# Designing a minibinder for ribosomal protein bS6

The target was small ribosomal subunit protein bS6 from Chloroflexota.

Target sequence: MRDYELMLILHPDVDSERMTVVLDRIRRVISNSGGDIIEEENWGKKRLAFKIANQTDANYHIVSISMDPSLSAELENSLNLLDDVIRHMLVRQEEVAV

Starting binder: MSKEEYLKKLQKRLEEVEEKGDVDPFEPYVVGVGNKKQYVDKDEYKNLIKMWLKRLIEKLEEQ

A model of the two together, with the target as the first chain:
């Protein structure tokens, strides 16, 4: 089980109901091996520096997750199928001694 | 790695990304960047990396 940060760049028209659908899909994939969403932070609508999927704005949502590394490909594939997710970036977090 | 060492590493990387304009497409710990069958533009990738670094630095400073 490893910690990841998932940046979701969403269609600007995505609302709370459509966000819930995206998050539920993520949770469904990662829970198969005991993963879960640890934290989420909505950054709101932001102007893109360049167009993505013919949009000049996007909704940014950041999700901290705990996931078995073996599921990363399945998670990314699931995100690629969601029309509301125009880009994602999955980043593995470094283990930090505290 | 200590939190302080990691934080310094991230801050240095953010400065490099902001100042140089070049971004290594294989940043440490990036597992993937995706969309529906579109290539990721270099400028788009730079923006994503910058946003991720700022977010991570902010989280570490809050701990």
């Amino acid at each position: 089980m490893r910690d990841y940060e998932l940046m979701l760049i969403l269609h600007p028209d995505v609302d709370s109901e459509r966000m819930t659908v995206v998050l539920d899909r993520i949770r469904r994939v990662i829970s198969n091996s005991g993963g879960d969403i640890i934290e989420e932070e909505n950054w709101g609508k932001k102007r893109l520096a360049f167009k993505i999927a013919n949009q000049t704005d996007a909704n940014y949502h950041i999700v901290s997750i705990s996931m078995d590394p073996s599921l990363s490909a399945e998670l990314e594939n699931s995100l690629n199928l969601l029309d509301d997710v125009i880009r994602h970036m999955l980043v593995r977090q470094e283990e930090v001694a505290v | 790695m200590s939190k302080e060492e990691y934080l310094k590493k991230l801050q240095k990387r953010l400065e490099e990304v902001e100042e140089k304009g070049d971004v290594d497409p294989f940043e440490p710990y990036v597992v993937g960047v995706g969309n529906k069958k579109q290539y990721v533009d270099k400028d788009e990738y730079k923006n994503l990396i910058k946003m991720w670094l700022k977010r991570l630095i902010e989280k570490l400073e809050e701990q």

Every gain, loss and unchanged result described here, like every structure, was computed rather than measured.

## The second helix and the pairing strand

The first candidate combined V40P, in a binder loop, with R55W, in the second helix, for a predicted gain. R55 had formed salt bridges with target E5 and E41. The tryptophan kept a hydrogen bond to E41 and laid its broad ring against target E5, W43 and I62, while P40 settled against target R87. Either replacement could have helped by burying more surface, and both entered the current lead.

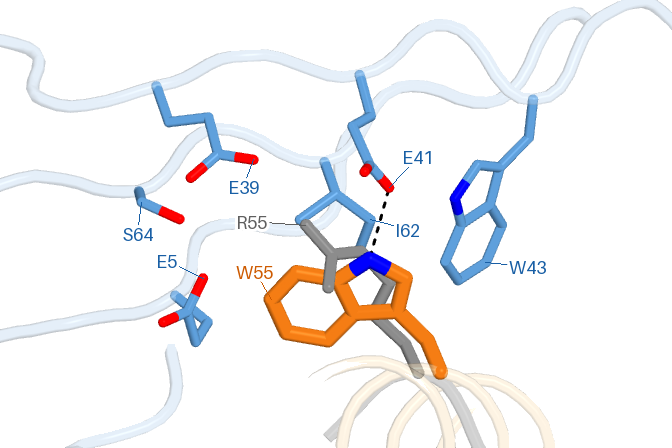
R55W is shown with the old side chain gray, the new one orange, and target residues including E5, E41, W43 and I62 blue. Dashes in these pictures mark polar contacts in a single prediction; the text follows the consensus of the predictions, so the two can differ.

V31L, K36R, Q38L and E44R together produced a large predicted loss and were discarded. The binder could not be placed reliably, so only the old contacts offered clues. Its strand residue V31 had fitted against target Y4, L90 and R92, where leucine might crowd. Binder E44 had formed a salt bridge with target R87, which an arginine would tend to repel.

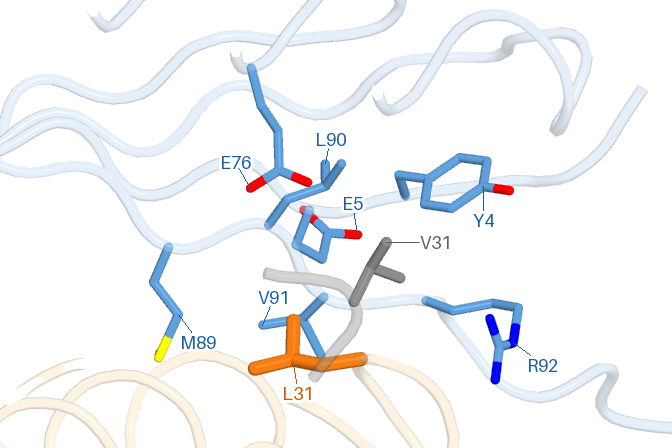
V31L is overlaid on the earlier pose beside target Y4, L90 and R92.

With K3L, N35Y, K36Y and K59H, the modelled interaction got weaker, and the current lead stayed. No trustworthy binding geometry emerged. The replacements removed the lysines that had paired with target D83 and E39, so lost charge pairing was one plausible cause.

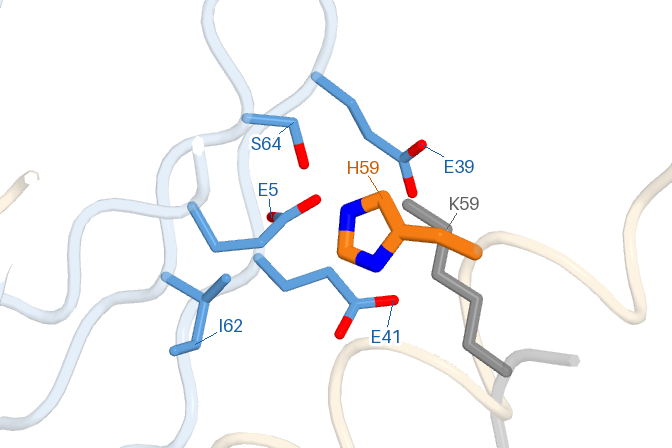
K59H is overlaid on the earlier pose near target E5, E39 and E41.

G32S in the strand and L48M in the second helix left predicted binding about level and were not kept. The serine touched target E76 and hydrogen-bonded to H88, while methionine still covered target I9 and M89. Binder positions 38, 40 and 48 all lost contact with target R87, perhaps cancelling any benefit.

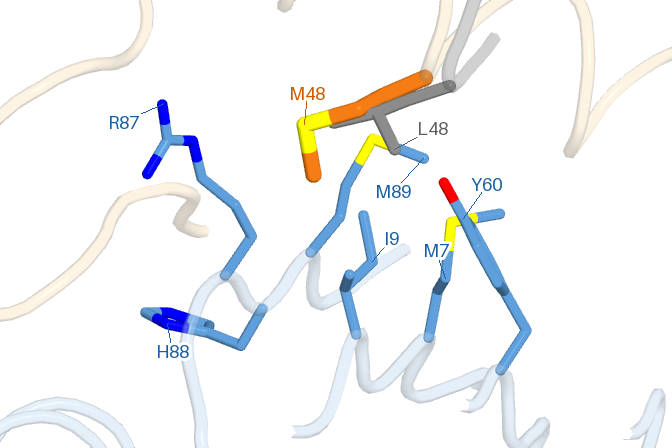
L48M is shown among target M7, I9, R87 and M89.

## The connecting loop and the N-terminus

The loop replacements Q38N and P40F made no appreciable predicted difference and were set aside. Phenylalanine leaned on target R87 as proline had. The backbone hydrogen bond to that arginine passed from binder position 38 to Y39, suggesting that the loop could hold it in more than one way.

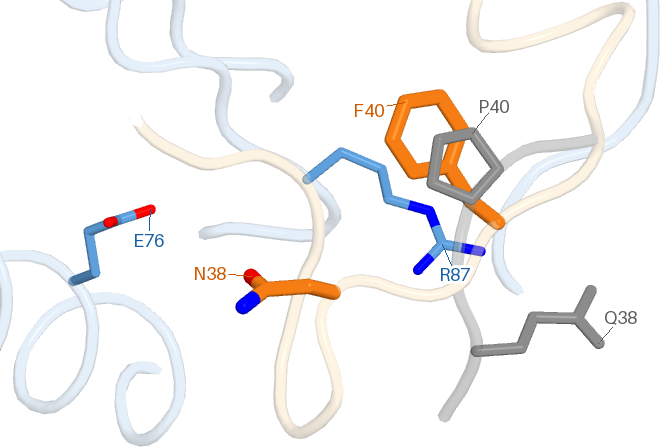
P40F and Q38N appear with target E76 and R87.

A candidate carrying M1V and P40S was expected to bind about as well as the current lead, which remained in place. V1 added a backbone hydrogen bond to target E95, and binder K9 gained a salt bridge with target E94. However, binder positions 38 and 40 let go of target R87.

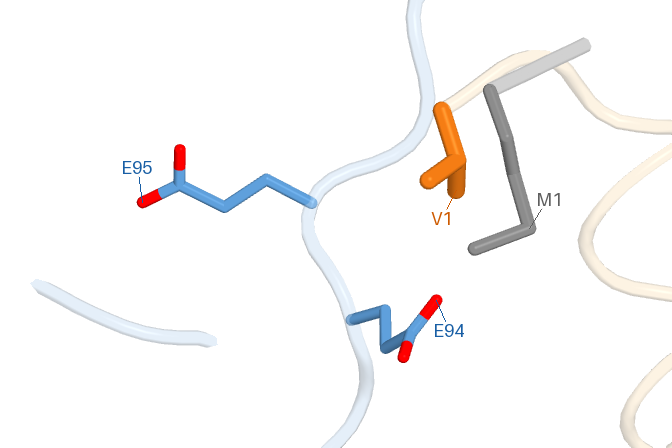
M1V is shown beside target E94 and E95.

S2V and K3M, at the start of the first helix, were neutral in the prediction and were dropped. Position 2 still only grazed the target. M3 rested on target V96 as lysine had, and its added backbone hydrogen bond to target A97 brought no evident net benefit.

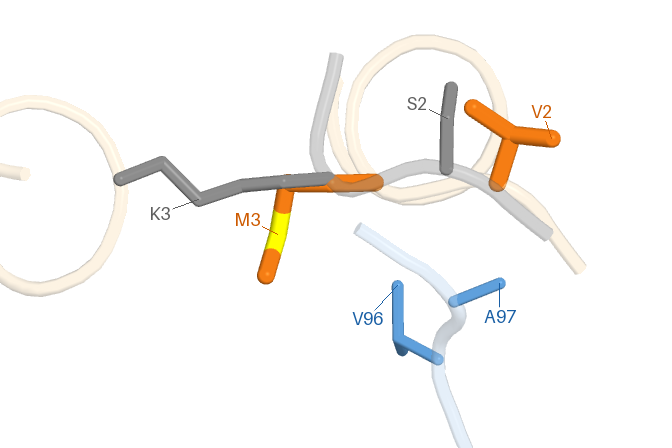
K3M and S2V appear with target V96 and A97.

## The face and edge of the target's sheet

Y29N, just before the strand, and W52Y, in the second helix, made the modelled interaction stronger. N29 gave up packing against target V91 but added hydrogen bonds to target E94 and the R92 backbone. Y52 retained the tryptophan's contacts with target M89 and V91, reached M7 and I62, and hydrogen-bonded to E5. A ring tipped with a hydroxyl plausibly suited this greasy patch with its acidic border. Both replacements were carried forward.

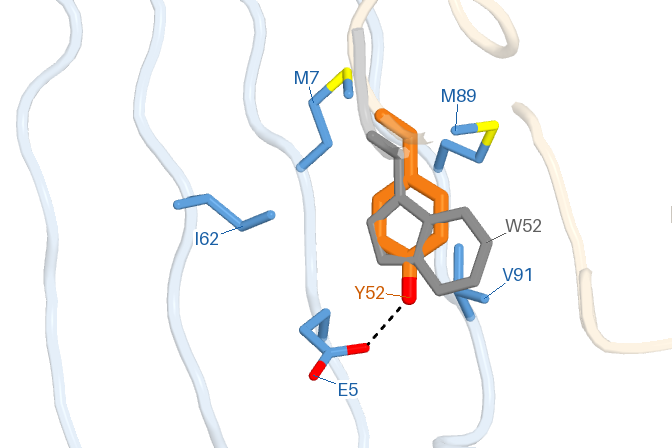
W52Y is shown among target E5, M7, I62, M89 and V91.

Next came K36R with Y52M, which left the modelled strength essentially unchanged and was not adopted. Arginine preserved the salt bridge to target D83. Methionine covered the same patch as tyrosine without bonding to target E5, which binder W55 now did instead. The tyrosine hydroxyl therefore seemed dispensable in this setting.

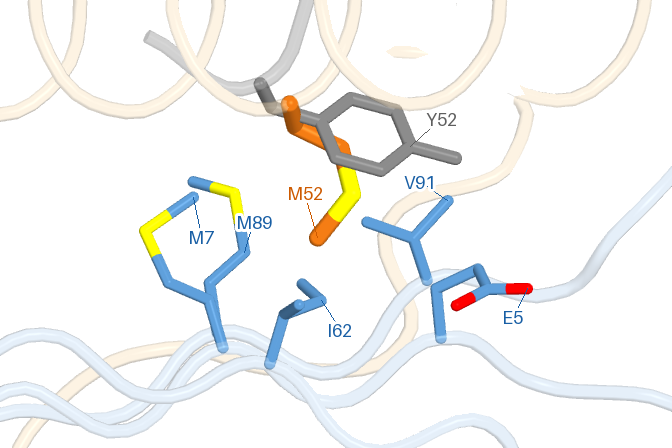
Y52M is shown against target E5, M7, I62, M89 and V91.

The candidate with N29L, V31G, P40G and M51V was expected to be a much weaker binder and was rejected. Its position on the target was uncertain. Leucine could not reproduce the side-chain hydrogen bonds of binder N29, and the glycines removed side chains that had rested on target Y4, L90 and R87. Valine also offered less reach toward target W43 and Y60. Any of these might have contributed.

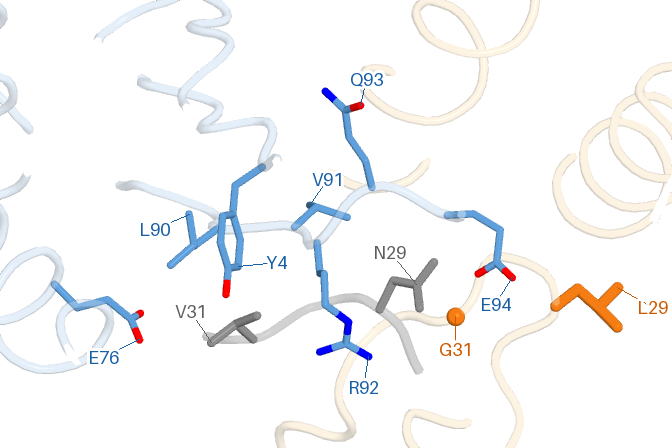
V31G and N29L are overlaid on the earlier pose near target Y4, L90, R92 and E94.

M1Q and L48R brought neither a predicted gain nor a loss, and neither was retained. Q1 hydrogen-bonded to target E94. R48 kept the leucine's contacts with target I9 and M89 and bonded to the H88 backbone, but its charge lay near target R87. Arginine's long hydrocarbon stem may have stood in for leucine while the effects at its tip balanced out.

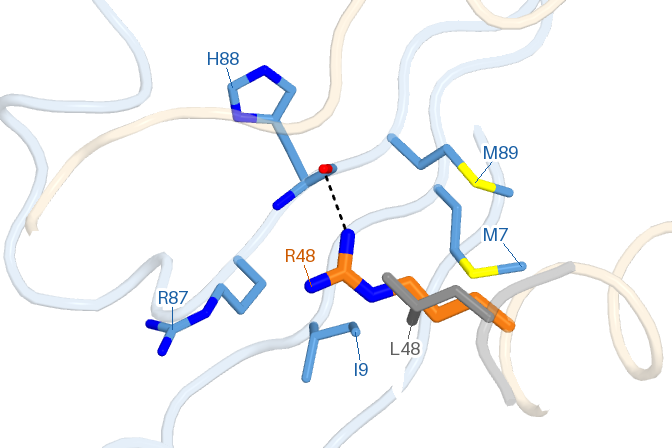
L48R appears with target M7, I9, R87, H88 and M89.

## The end of the strand and the neighbouring helix

A predicted gain followed from G32S, N35G, M51F and L56K, which all joined the current lead. Where N35 had engaged target R87, the glycine backbone bonded to target N80, and neighbouring binder K36 paired with the backbone of target I86. K56 formed a salt bridge with target E5, where leucine had made no lasting contact. S32 kept its strand pairing, and F51 stayed on target Y60 but left W43 and K46. The new backbone bonds and charge pair were plausible contributors, though no replacement was isolated.

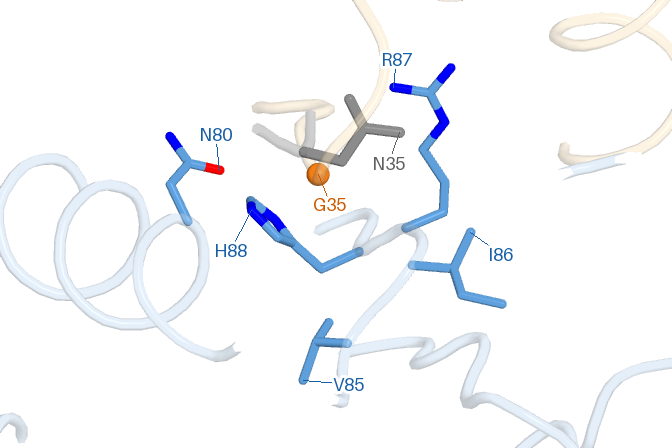
N35G is shown near target N80, I86, R87 and H88.

V33A with K36S held predicted binding steady, so the current lead stood. Alanine still touched target M89. Serine exchanged the lysine's salt bridge with target D83 for hydrogen bonds to the backbone of target D83 and V85.

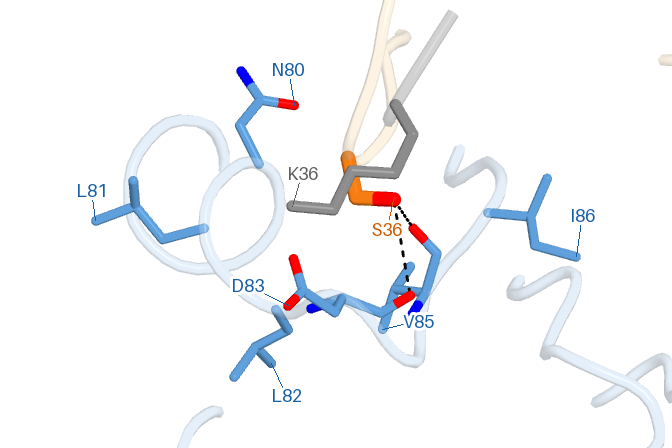
K36S is shown beside target D83, V85 and I86.

V17A in the first helix and Q38G in the loop gave a candidate expected to be a stronger binder, and both were kept. The contacts at these positions did not explain it: residue 17 had no stable target contact, and residue 38 kept its backbone bond to target R87. Glycine may have let the loop relax, since binder G35 gained a hydrogen bond to target H88.

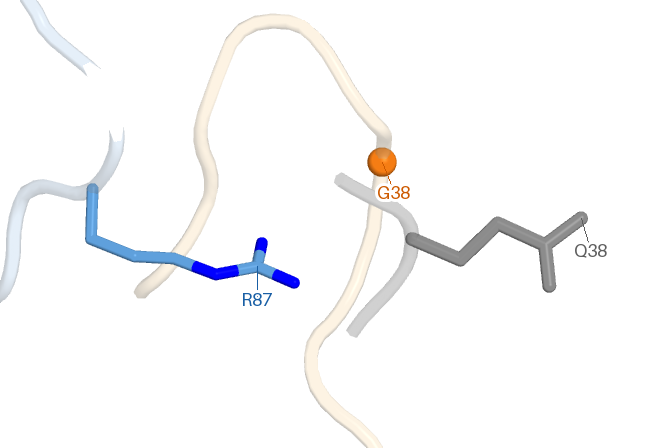
Q38G appears next to target R87.

The modelled interaction strengthened with K36S, L48M and K54R, which were carried forward together. S36 again traded the salt bridge for backbone hydrogen bonds, here with target D83, V85 and I86. M48 extended the leucine's packing to target R87, and R54 newly touched target R47 despite their like charges. K36S and L48M had each appeared in a neutral candidate, so the benefit could have come from R54, the combination or the altered surroundings.

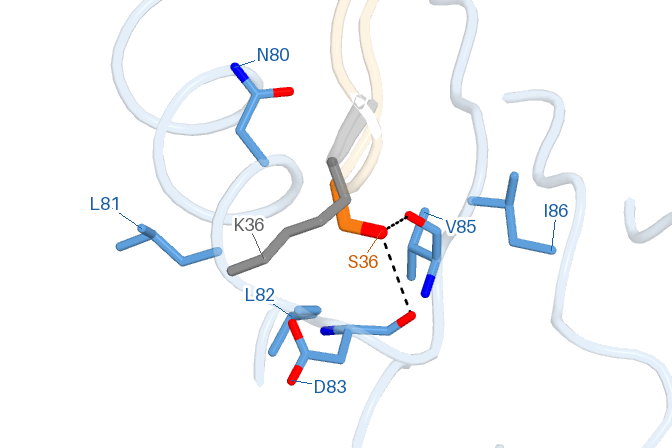
K36S is shown with target N80, D83, V85 and I86.

## The strand and its flanking loops

V30I and V33A resulted in a predicted loss and were not kept. Both new side chains lay against target M89, while binder E27 lost its contact with target V91. These modest shifts gave no clear explanation, although alanine generally favors strands less than valine does. Such a cost could have been masked earlier, when V33A came with K36S.

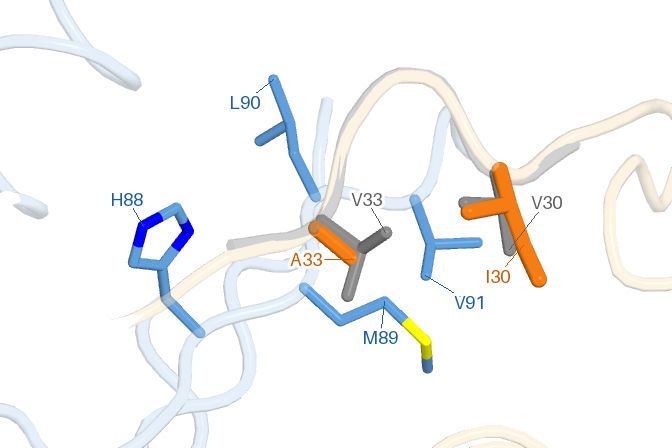
V30I and V33A appear along target H88, M89, L90 and V91.

The loop replacements P28E and K37E weakened the modelled interaction and were discarded. Unlike the proline, E28 made a backbone hydrogen bond to target R92, but it brought negative charge near target E94. Position 37 remained at the fringe of target I86 and R87. Repulsion or the loss of proline's rigidity might have been responsible.

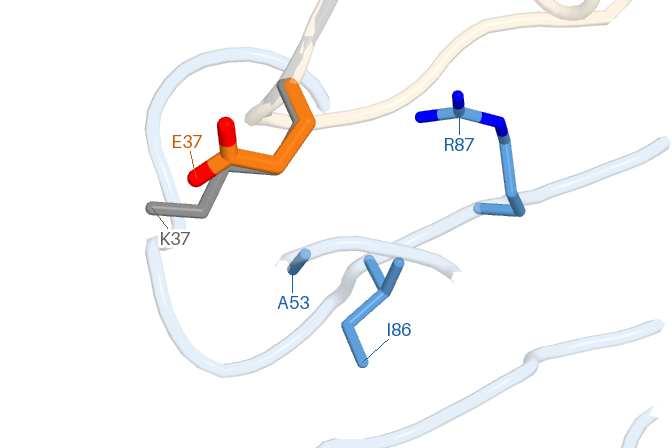
K37E is shown near target A53, I86 and R87.

Pairing V30I with D43Q, in the second helix, left predicted affinity much the same, and the current lead was retained. Isoleucine met target M89 as valine had, and position 43 had no persistent contact in either form. This tolerance hinted that V33A had mattered in the other V30I candidate.

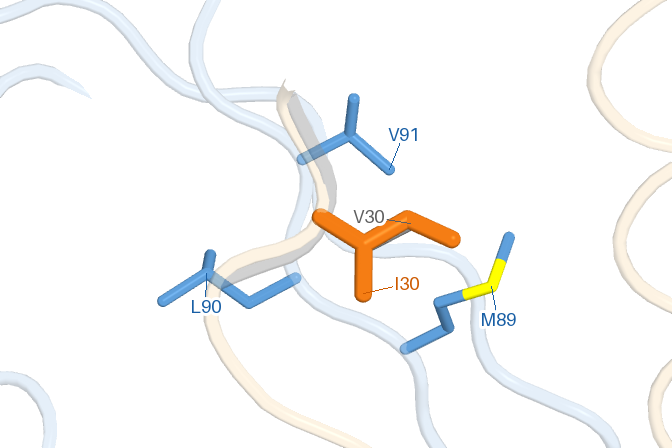
V30I appears beside target M89, L90 and V91.

The candidate with V31T and Y39E was expected to be a weaker binder and was not adopted. Threonine preserved the backbone pairing with target L90 and added a hydrogen bond, but lost the valine's packing against target Y4 and L90. Position 39 only skirted the target before and after. Lost hydrophobic contact was a reasonable explanation, though Y39E could also have contributed.

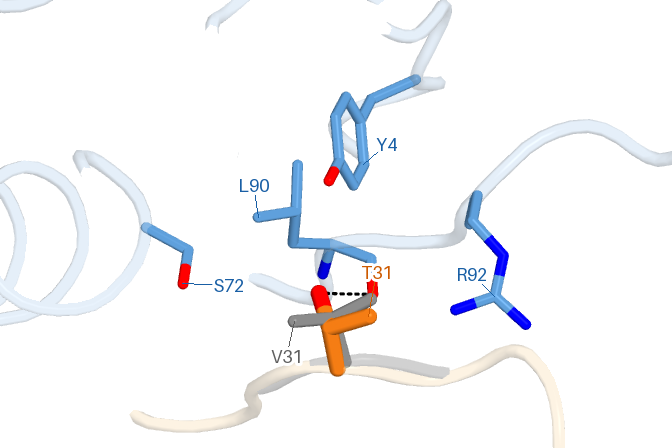
V31T is shown among target Y4, S72, L90 and R92.

## The whole interface

The best design was the candidate that added K36S, L48M and K54R. It also carried Y29N, G32S, N35G, Q38G, V40P, V17A, M51F, W52Y, R55W and L56K. Its interface was modelled with confidence, and it was expected to be a much stronger binder than the starting design.

Final binder: MSKEEYLKKLQKRLEEAEEKGDVDPFEPNVVSVGGSKGYPDKDEYKNMIKFYLRWKIEKLEEQ

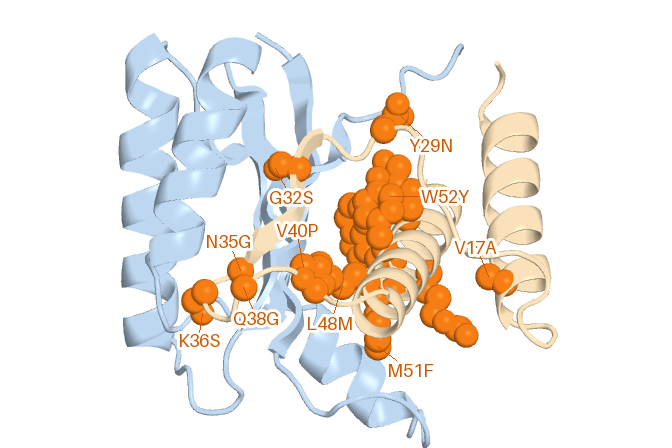
The final complex shows the target in pale blue, the binder in pale orange, and side chains that differ from the start as orange spheres.

The predictions favored a binder whose residues 29 to 36 ran along the edge of the target's sheet, pairing backbone to backbone with target R92, L90, H88, I86 and V85. Within that stretch, they favored a small hydrogen-bonding side chain at 29 and valine at 31, against target Y4 and L90. Glycines at binder positions 35 and 38, serine at 36 and proline at 40 accompanied predicted gains, while binder E44 supplied a partner for target R87.

On the binder's second helix, the predictions favored side chains with ample nonpolar surface at 48 and 52, over target M7, I9, M89 and V91, with some freedom in their identity. Tryptophan at 55 covered target W43 and I62, and lysines at 56 and 59 met the target's acidic E5, E39 and E41.

They disfavored candidates that made binder position 31 larger, smaller or polar, reversed the charge at 44, removed the lysine at 59, or put an acid near target E94. Each of these came with other replacements, so the warnings applied most firmly to the combinations tried.